The target was the AmmeMemoRadiSam system radical SAM enzyme from the TACK group.

Target sequence: MEITNLIVPKIGDSLERIRELATWIRDNLGKDTPFHLLRFHPDYQLTEIPSTPIKTLEEAYKIAKDVGLNYVYAGNVPGHPYENTYCPNCNELLIKRFSFQITKWNLTKDMRCPACGQQIPIKGKLYPSGYGYPYALF

Starting minibinder sequence: GRYVEARGITVRVEPEVEDGEPFTMTVVRGRRYSFAFRLASDELVFVRLDDVSEDALDLELLFVEPRTGRKRLVIVDLSGLLN

Backbone model:
């Protein structure tokens, strides 16, 4: 199970409510549950509502990490450091992303952090790519 | 696509999986409902509008991959619609 919170400015961008959701995930699903903070992007049907400010996503990310969730991501922000996977024990960069592309894979063969040995719960299949990076889905 | 203004907000959901397809729905305040539909990717989507409290309203989209039972939950806070 993984959780996504789509943050819609002015309608549903309350940081207190995001803290409540992150707390609920920790207590009911466990701190290793992947939590995605998705940037809202208006289409021409909803042009009155702006895109989610990057600062809102960054604040929400920090709140979810402070609550104690181990795997928090910002989504729909290509190249942002919060798209990456970091070790929950030592903060080593494990998986670097640009949107859906994996540009760096820094895990041992048995899916541990190479710096501290922390077991990283990989839940998807990794398949070899002749010309790209495997994708991982926690 | 086209949006509907009368008594609702149109929400477009972009799937976060490669084979997912986008869809649009209208959310109307003061209604509690559940329904399900099947995507072209063969995923099932369960939709619930939840009056969490007097001051809180959530839209919940549960995606289920039928062959694996893998689940993804998308939550949209719509509390701003409560006036």
């Amino acid at each position: 199970m993984e959780i996504t919170n789509l943050i819609v400015p002015k309608i549903g961008d309350s940081l207190e409510r995001i803290r409540e959701l992150a707390t609920w995930i920790r207590d009911n699903l466990g701190k290793d549950t992947p939590f995605h903070l998705l940037r809202f992007h208006p289409d021409y049907q909803l042009t009155e509502i702006p895109s989610t400010p990057i600062k809102t996503l960054e604040e929400a990310y920090k709140i979810a990490k402070d609550v104690g969730l181990n795997y928090v991501y910002a989504g729909n922000v290509p190249g942002h450091p919060y798209e990456n996977t970091y070790c929950p024990n030592c903060n080593e960069l494990l998986i670097k992303r640009f949107s859906f592309q994996i540009t760096k894979w820094n895990l041992t063969k048995d899916m541990r952090c190479p710096a501290c040995g922390q077991q990283i719960p990989i839940k998807g299949k990794l398949y070899p790519s002749g010309y790209g990076y495997p994708y991982a889905l926690f | 696509g086209r949006y509907v203004e009368a008594r609702g907000i149109t929400v477009r959901v972009e799937p976060e999986v490669e084979d997912g397809e986008p869809f649009t729905m209208t959310v109307v305040r003061g209604r509690r409902y559940s329904f399900a539909f099947r995507l072209a990717s063969d995923e099932l989507v369960f939709v619930r509008l939840d009056d969490v409290s007097e001051d809180a309203l959530d839209l919940e989209l549960l995606f289920v991959e039928p062959r694996t039972g893998r689940k993804r939950l998308v939550i949209v806070d719509l509390s701003g619609l409560l006036n």

All structures and outcomes were computed rather than measured, with each effect resting on a model's assessment of the predicted interface.

## Step 1: binder positions 6 and 77

With arginine in place of Ala6 and asparagine in place of Asp77, predicted affinity fell below that of the starting design, which remained the parent (the best design so far). Ala6, on binder strand 1, had made no steady target contact. Asp77, on strand 7, had rested against target Gly12 and Arg17 and formed a salt bridge with that arginine. The variant could not be placed reliably, so losing the bridge was only a plausible cause.

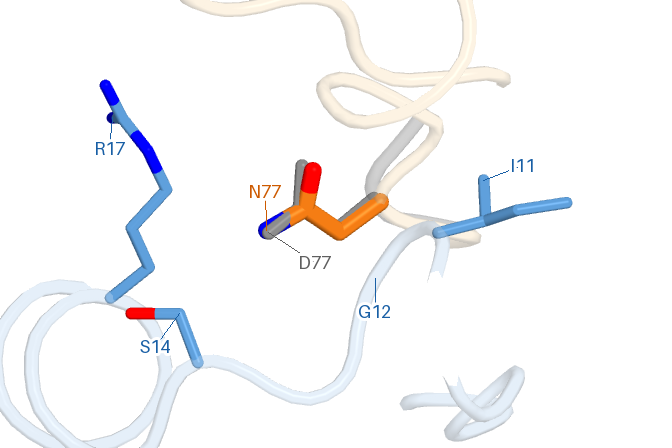
Asparagine (orange) in place of binder Asp77 (gray), with target Ile11, Gly12, Ser14 and Arg17 in blue. These views use one predicted model apiece and draw its polar contacts as dashes; some don't hold up in repeat predictions, and the text doesn't count them.

## Step 2: binder positions 33 and 77

The variant with arginine in place of Tyr33 and asparagine in place of Asp77 was estimated to have lower affinity than the parent. Tyr33, in a binder loop, had lacked a stable partner on the target, while the other swap again removed the charge facing target Arg17. No trustworthy pose emerged, and this step alone could not separate the two effects. Neither swap was kept.

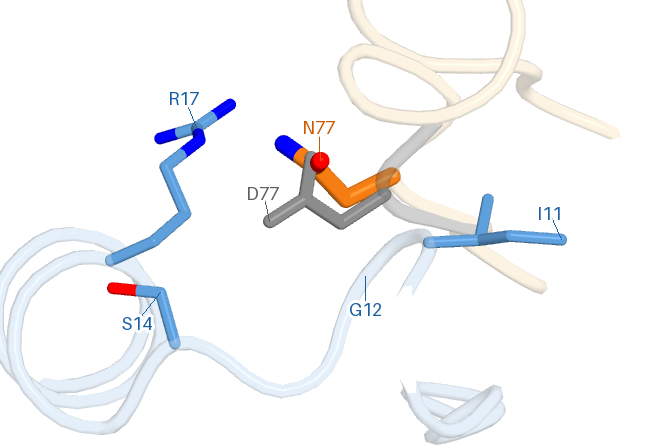
Asparagine in place of binder Asp77, beside target Ile11, Gly12, Ser14 and Arg17.

## Step 3: binder position 77

Asparagine in place of Asp77, on its own, led to a predicted loss of affinity, and the parent stayed. Asparagine is about the size of aspartate and can form hydrogen bonds, but it is neutral and cannot keep the salt bridge to target Arg17. Although the new contacts were uncertain, the isolated swap suggested that the negative charge mattered.

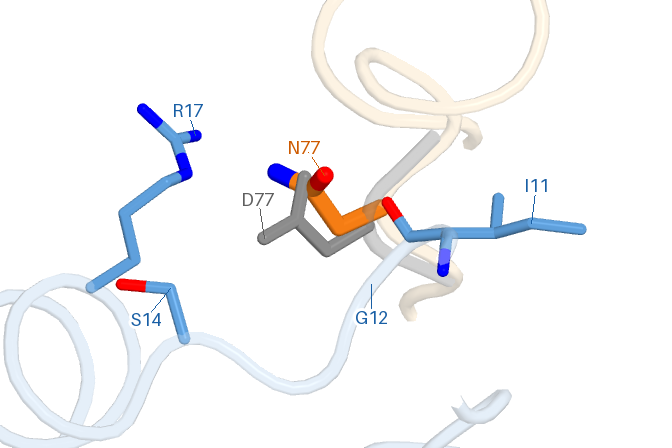
Target Ile11, Gly12, Ser14 and Arg17 around asparagine in place of binder Asp77.

## Step 4: binder position 73

Against the parent, the variant with histidine in place of Leu73 lost heavily on predicted affinity and was dropped. Leu73 had tied binder strand 7 to a target strand through backbone hydrogen bonds with Glu2 and Thr4, while lying against target Ile3. The variant had no dependable pose. A flat, polar ring probably suited the hydrophobic isoleucine poorly and may have unsettled the strand pairing.

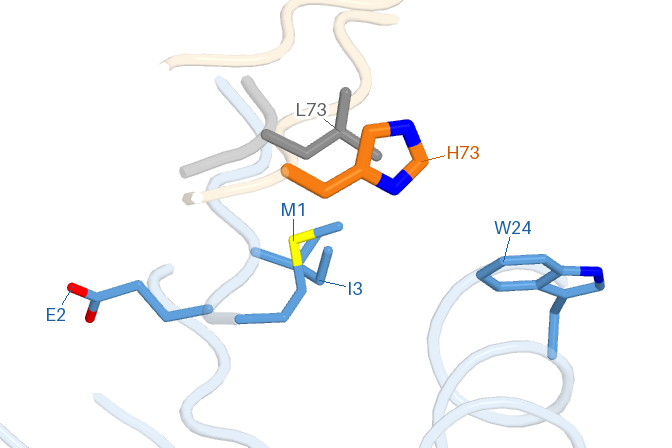
Histidine in place of binder Leu73, laid onto the parent's pose, with target Met1, Glu2, Ile3 and Trp24.

## Step 5: binder positions 25 and 77

With histidine in place of Met25 and asparagine in place of Asp77, modelled affinity went down, leaving the parent unchanged. Met25, on binder strand 3, had no regular contact with the target at this stage, and the variant's placement was unresolved. Removing the charge opposite target Arg17 had already been harmful alone, so little could be concluded about the histidine.

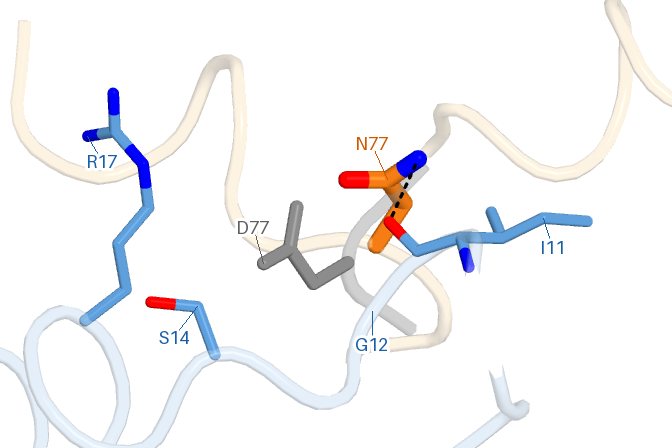
Asparagine in place of binder Asp77, near target Ile11, Gly12, Ser14 and Arg17.

## Step 6: binder position 71

Affinity with isoleucine in place of Lys71 was estimated to be lower than the parent's, so the lysine stayed. This strand 7 residue had leaned on target Met1, and no reliable contacts could be assigned to its replacement. Lysine's long, flexible chain may have fitted the end of the target chain better than a shorter, branched one, though this remained a guess.

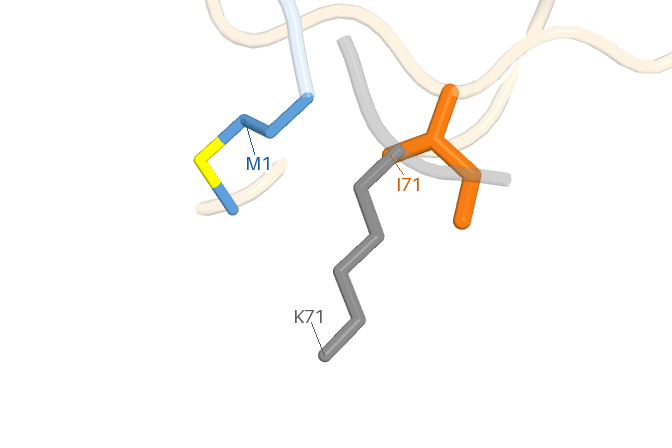
Isoleucine in place of binder Lys71, with target Met1.

## Step 7: binder positions 12 and 76

Asparagine in place of Arg12, together with leucine in place of Val76, gave a predicted affinity loss, and both were discarded. Arg12, on binder strand 2, had not steadily engaged the target, whereas Val76, on strand 7, had sat against target Leu6. Leucine is larger than valine and favors strands less, which might have disturbed that fit. With two swaps and an uncertain pose, the cause stayed open.

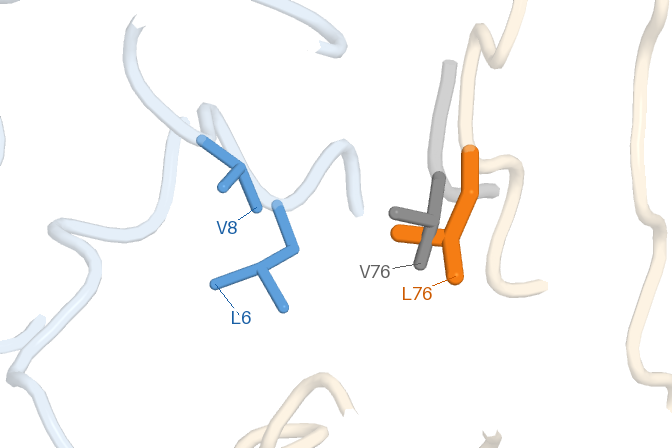
Leucine in place of binder Val76, with target Leu6 and Val8.

## Step 8: binder position 77

Compared with the parent, the variant with tyrosine in place of Asp77 lost on computed affinity and was set aside. A bulky, neutral ring replaced the small acid that had met target Gly12 and Arg17, and its position could not be established. As with asparagine, the missing salt bridge was the simplest explanation.

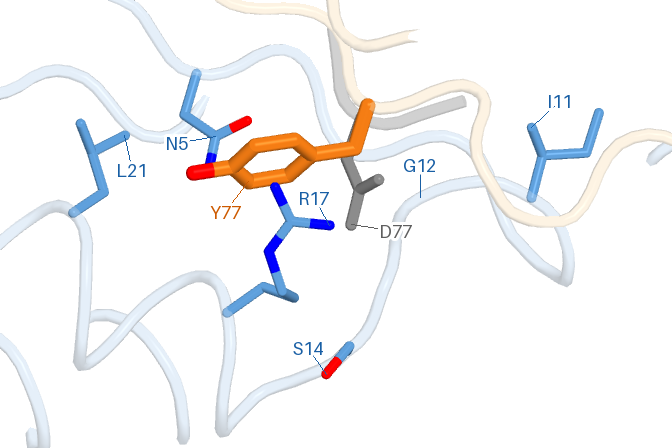
Tyrosine in place of binder Asp77, with target Asn5, Ile11, Gly12, Ser14, Arg17 and Leu21.

## Step 9: binder position 33

With arginine in place of Tyr33 as the only swap, predicted affinity went up sharply, and this variant became the parent. Where the tyrosine had held no steady contact, the arginine lay against target Leu46. The pose shifted, and Phe35 on binder strand 4 gained contacts with target Val8, Ile11 and Phe40.

The benefit probably came from this added hydrophobic packing, since the arginine formed no salt bridge here. The same swap had been part of a losing pair in step 2, which suggested that it could not compensate for losing binder Asp77.

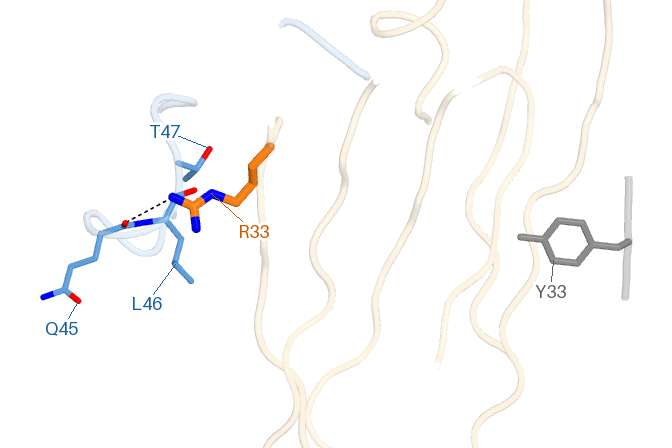
Arginine in place of binder Tyr33, with the old binder laid onto the new pose beside target Gln45, Leu46 and Thr47.

## Step 10: binder position 65

The variant with asparagine in place of Glu65 was estimated to bind far more weakly than the new parent and was not kept. Glu65, on binder strand 6, had touched target Tyr131. The asparagine had no lasting contact, and the binder moved. Shorter reach or lost charge may have mattered, but one missing contact did not fully explain so large a drop.

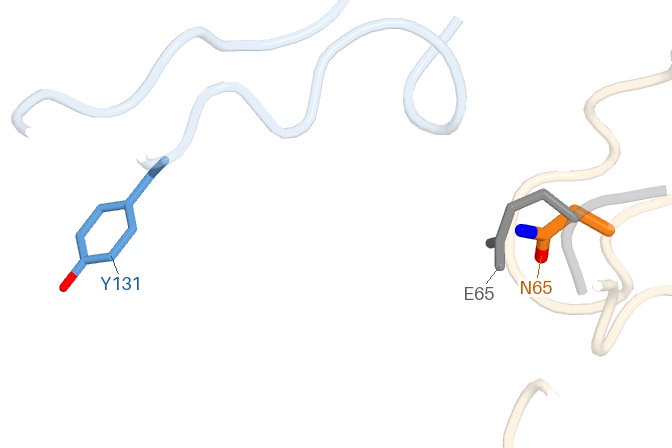
Asparagine in place of binder Glu65, with target Tyr131.

## Step 11: binder positions 25 and 77

Histidine in place of Met25 and asparagine in place of Asp77, now on the parent carrying Arg33, produced a large predicted affinity loss. Binder Met25 had still lacked a steady contact, and Asp77 had still paired with target Arg17. The variant found no convincing pose and was dropped. The added packing apparently had not made the salt bridge dispensable, although the histidine could have contributed.

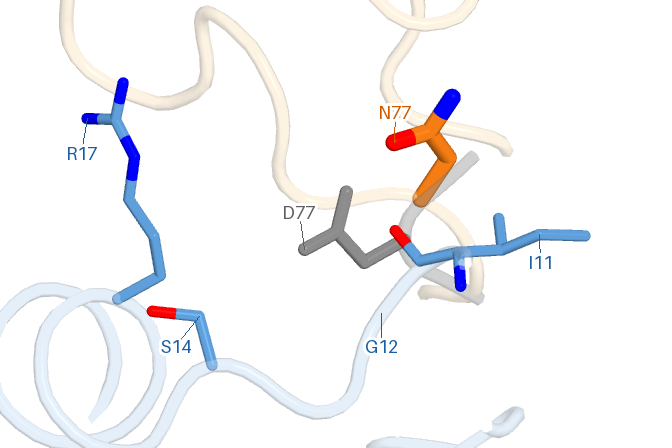
Asparagine in place of binder Asp77, shown with target Ile11, Gly12, Ser14 and Arg17.

## Step 12: binder positions 24 and 42

Against the parent, the variant with tyrosine in place of Thr24 and asparagine in place of Asp42 won on predicted affinity. Both swaps were carried forward alongside Arg33. Neither position 24, on binder strand 3, nor position 42, in a loop, contacted the target steadily before or after.

The pose shifted, however, bringing binder Met25 against target Asp43 and Tyr44, and binder Val27 against that same tyrosine. The gain thus seemed indirect, arising from nonpolar side chains on strand 3 meeting a target loop. Neither swap could be credited alone.

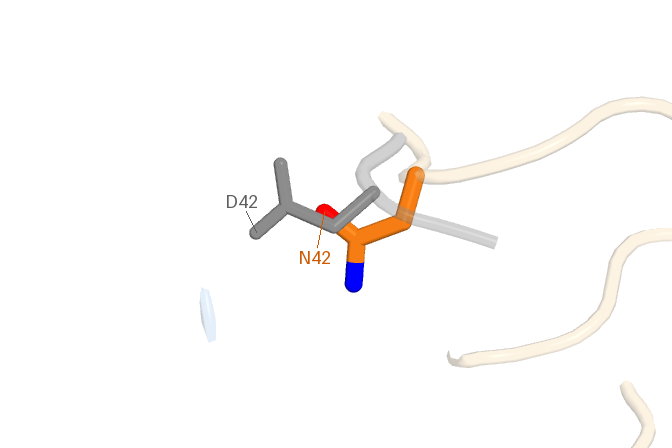
Asparagine in place of binder Asp42, with no target residue near enough to be drawn.

## Step 13: binder position 70

With tryptophan in place of Arg70, computed affinity went down steeply, and the parent was retained. Arg70, on strand 7, had rested on target Leu137. The tryptophan instead met target Met1, Glu2, Lys123 and Phe138, with a hydrogen bond to Glu2. In the shifted pose, binder Ser41 also reached target Phe100, and binder Leu73 reached target Met1.

Meanwhile, binder Met25 left target Asp43 and Tyr44, and binder Ser34 left target Leu46. The large ring appeared to gain local contacts at the expense of a more valuable hold on that loop.

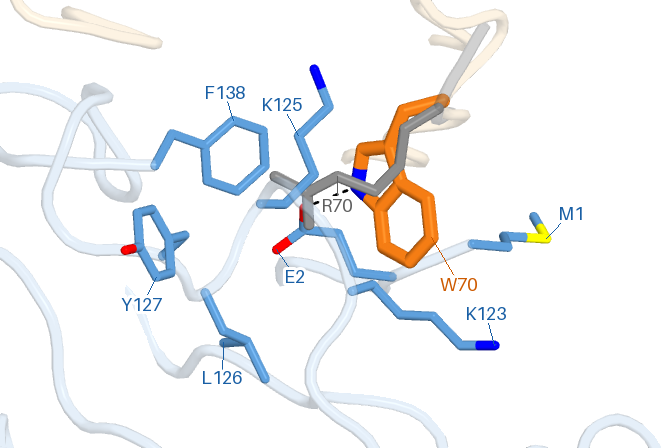
Tryptophan in place of binder Arg70, among target residues including Met1, Glu2, Lys123 and Phe138.

## Step 14: binder positions 73 and 77

For valine in place of Leu73 combined with lysine in place of Asp77, estimated affinity was lower than the parent's, and neither was adopted. Valine preserved the backbone hydrogen bonds to target Glu2 and Thr4 and the contact with Ile3. Lysine lay along target Arg17 and Leu21 without a salt bridge.

Binder Ser79 traded its hydrogen bond to target Arg17 for a backbone one with Ile11, which binder Leu78 now also touched. Binder Ser34 and Arg70 lost target Leu46 and Leu137, respectively. A positive charge beside the target arginine seemed the likelier problem, but valine was never tested alone.

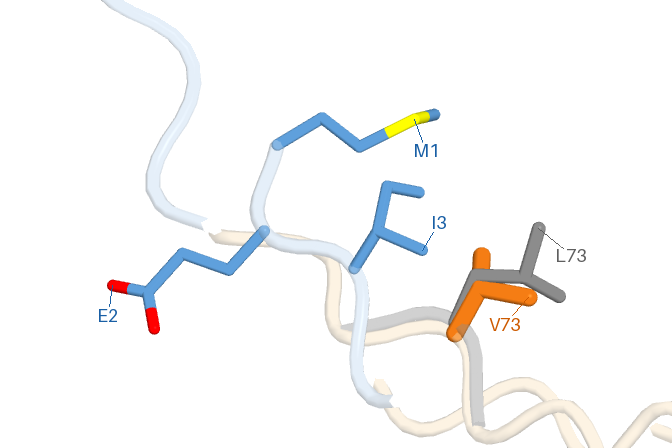
Valine in place of binder Leu73, with target Met1, Glu2 and Ile3.

## Step 15: binder position 35

Histidine in place of Phe35 brought a predicted loss of affinity, so phenylalanine stayed. Its ring had contacted target Val8, Ile11, Phe40 and Ile49, whereas the smaller, more polar histidine kept only the isoleucines. Binder Arg70 also lost target Leu137.

Elsewhere, binder Arg33 gained a salt bridge with target Glu48, while target Asp43 gained a backbone hydrogen bond with binder Ala36 and a contact with binder Arg38. These additions apparently did not make up for poorer coverage of the hydrophobic patch.

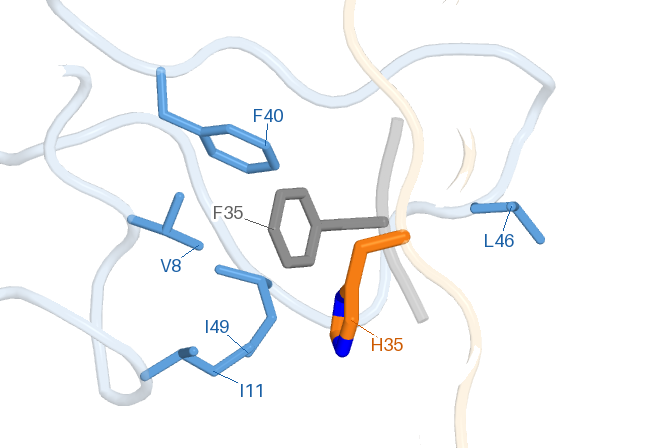
Histidine in place of binder Phe35, with target Val8, Ile11, Phe40, Leu46 and Ile49.

## Step 16: binder positions 36 and 72

The variant with isoleucine in place of Ala36 and lysine in place of Arg72 roughly tied with the parent on predicted affinity and did not replace it. On strand 4, alanine had touched target Asp43 and Tyr44, while isoleucine met Leu46 instead. On strand 7, lysine kept arginine's contact with target Glu2.

Binder Met25, Val27 and Ser34 lost their respective contacts with target Asp43, Tyr44 and Leu46. The new hydrophobic contact may have offset those losses.

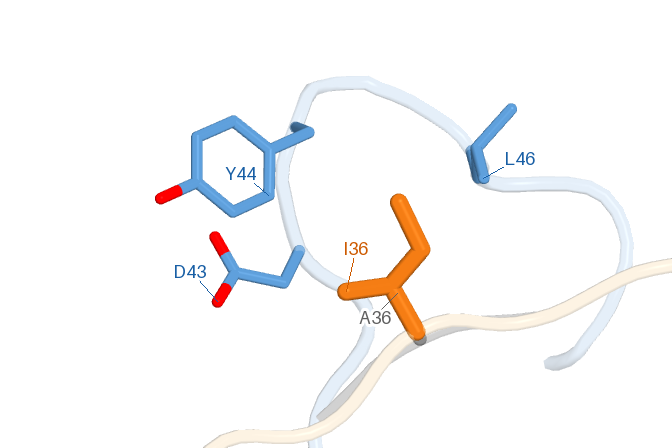
Isoleucine in place of binder Ala36, with target Asp43, Tyr44 and Leu46.

## Step 17: binder position 72

With threonine in place of Arg72, expected affinity held about steady, and the parent stood. Threonine lay against target Glu2 as arginine had, although binder Arg70 lost target Leu137. Arg72 had formed no salt bridge with the glutamate, which may explain why a short, neutral residue well suited to strands served about equally.

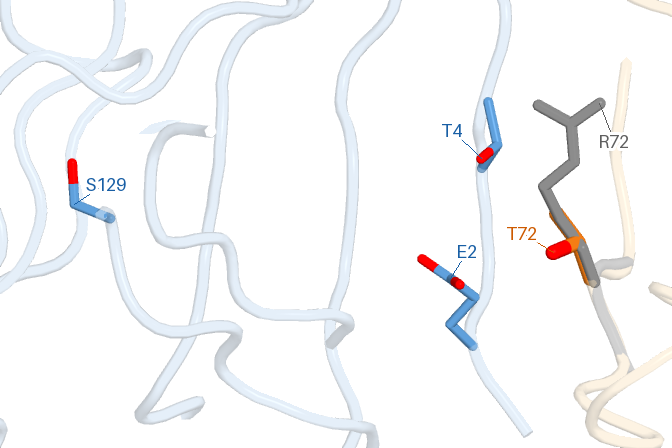
Threonine in place of binder Arg72, with target Glu2, Thr4 and Ser129.

## The resulting design

The best design came from step 12, with predicted affinity far above that of the start. It carried tyrosine in place of Thr24, arginine in place of Tyr33 and asparagine in place of Asp42.

Final minibinder sequence: GRYVEARGITVRVEPEVEDGEPFYMTVVRGRRRSFAFRLASNELVFVRLDDVSEDALDLELLFVEPRTGRKRLVIVDLSGLLN

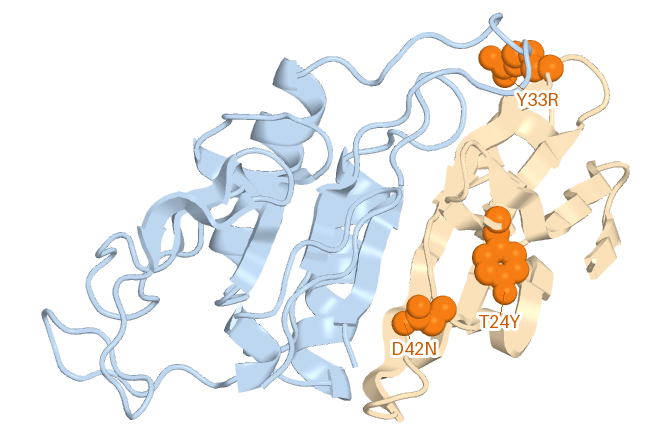
The whole final complex, with the target pale blue, the binder pale orange and side chains that differ from the start as orange spheres.

## What the predictions favored

The predictions favored a binder whose strand 7 paired with the target's first strand, using backbone hydrogen bonds from binder Lys71, Leu73 and Ile75 to target Glu2, Thr4, Asn5 and Leu6. Aliphatic side chains at binder positions 73 to 76 covered target Ile3, Thr4, Leu21 and Leu6. Lysine was preferred to isoleucine at 71, while 72 was tolerant. Aspartate was favored at 77, where it joined binder Asp58 in salt bridges to target Arg17.

The gains came with a second, largely hydrophobic contact area. Binder Phe35 covered target Val8, Ile11, Phe40 and Ile49, and binder Phe37 met target Leu6 and Phe40. Nonpolar binder Met25, Val27 and Ala36 lined the target loop at Asp43 and Tyr44, with binder Arg38 bridging to that aspartate. Arginine at 33, finally resting on target Ile11, and the paired swaps at 24 and 42 seemed to help by repositioning the binder.

The predictions argued against removing the acid at binder position 77, putting histidine at hydrophobic positions 73 or 35, and placing asparagine at 65 or tryptophan at 70. They favored designs that held the target's first strand, its Arg17 and the loop around its Tyr44 together, over those that added contacts while loosening one of these.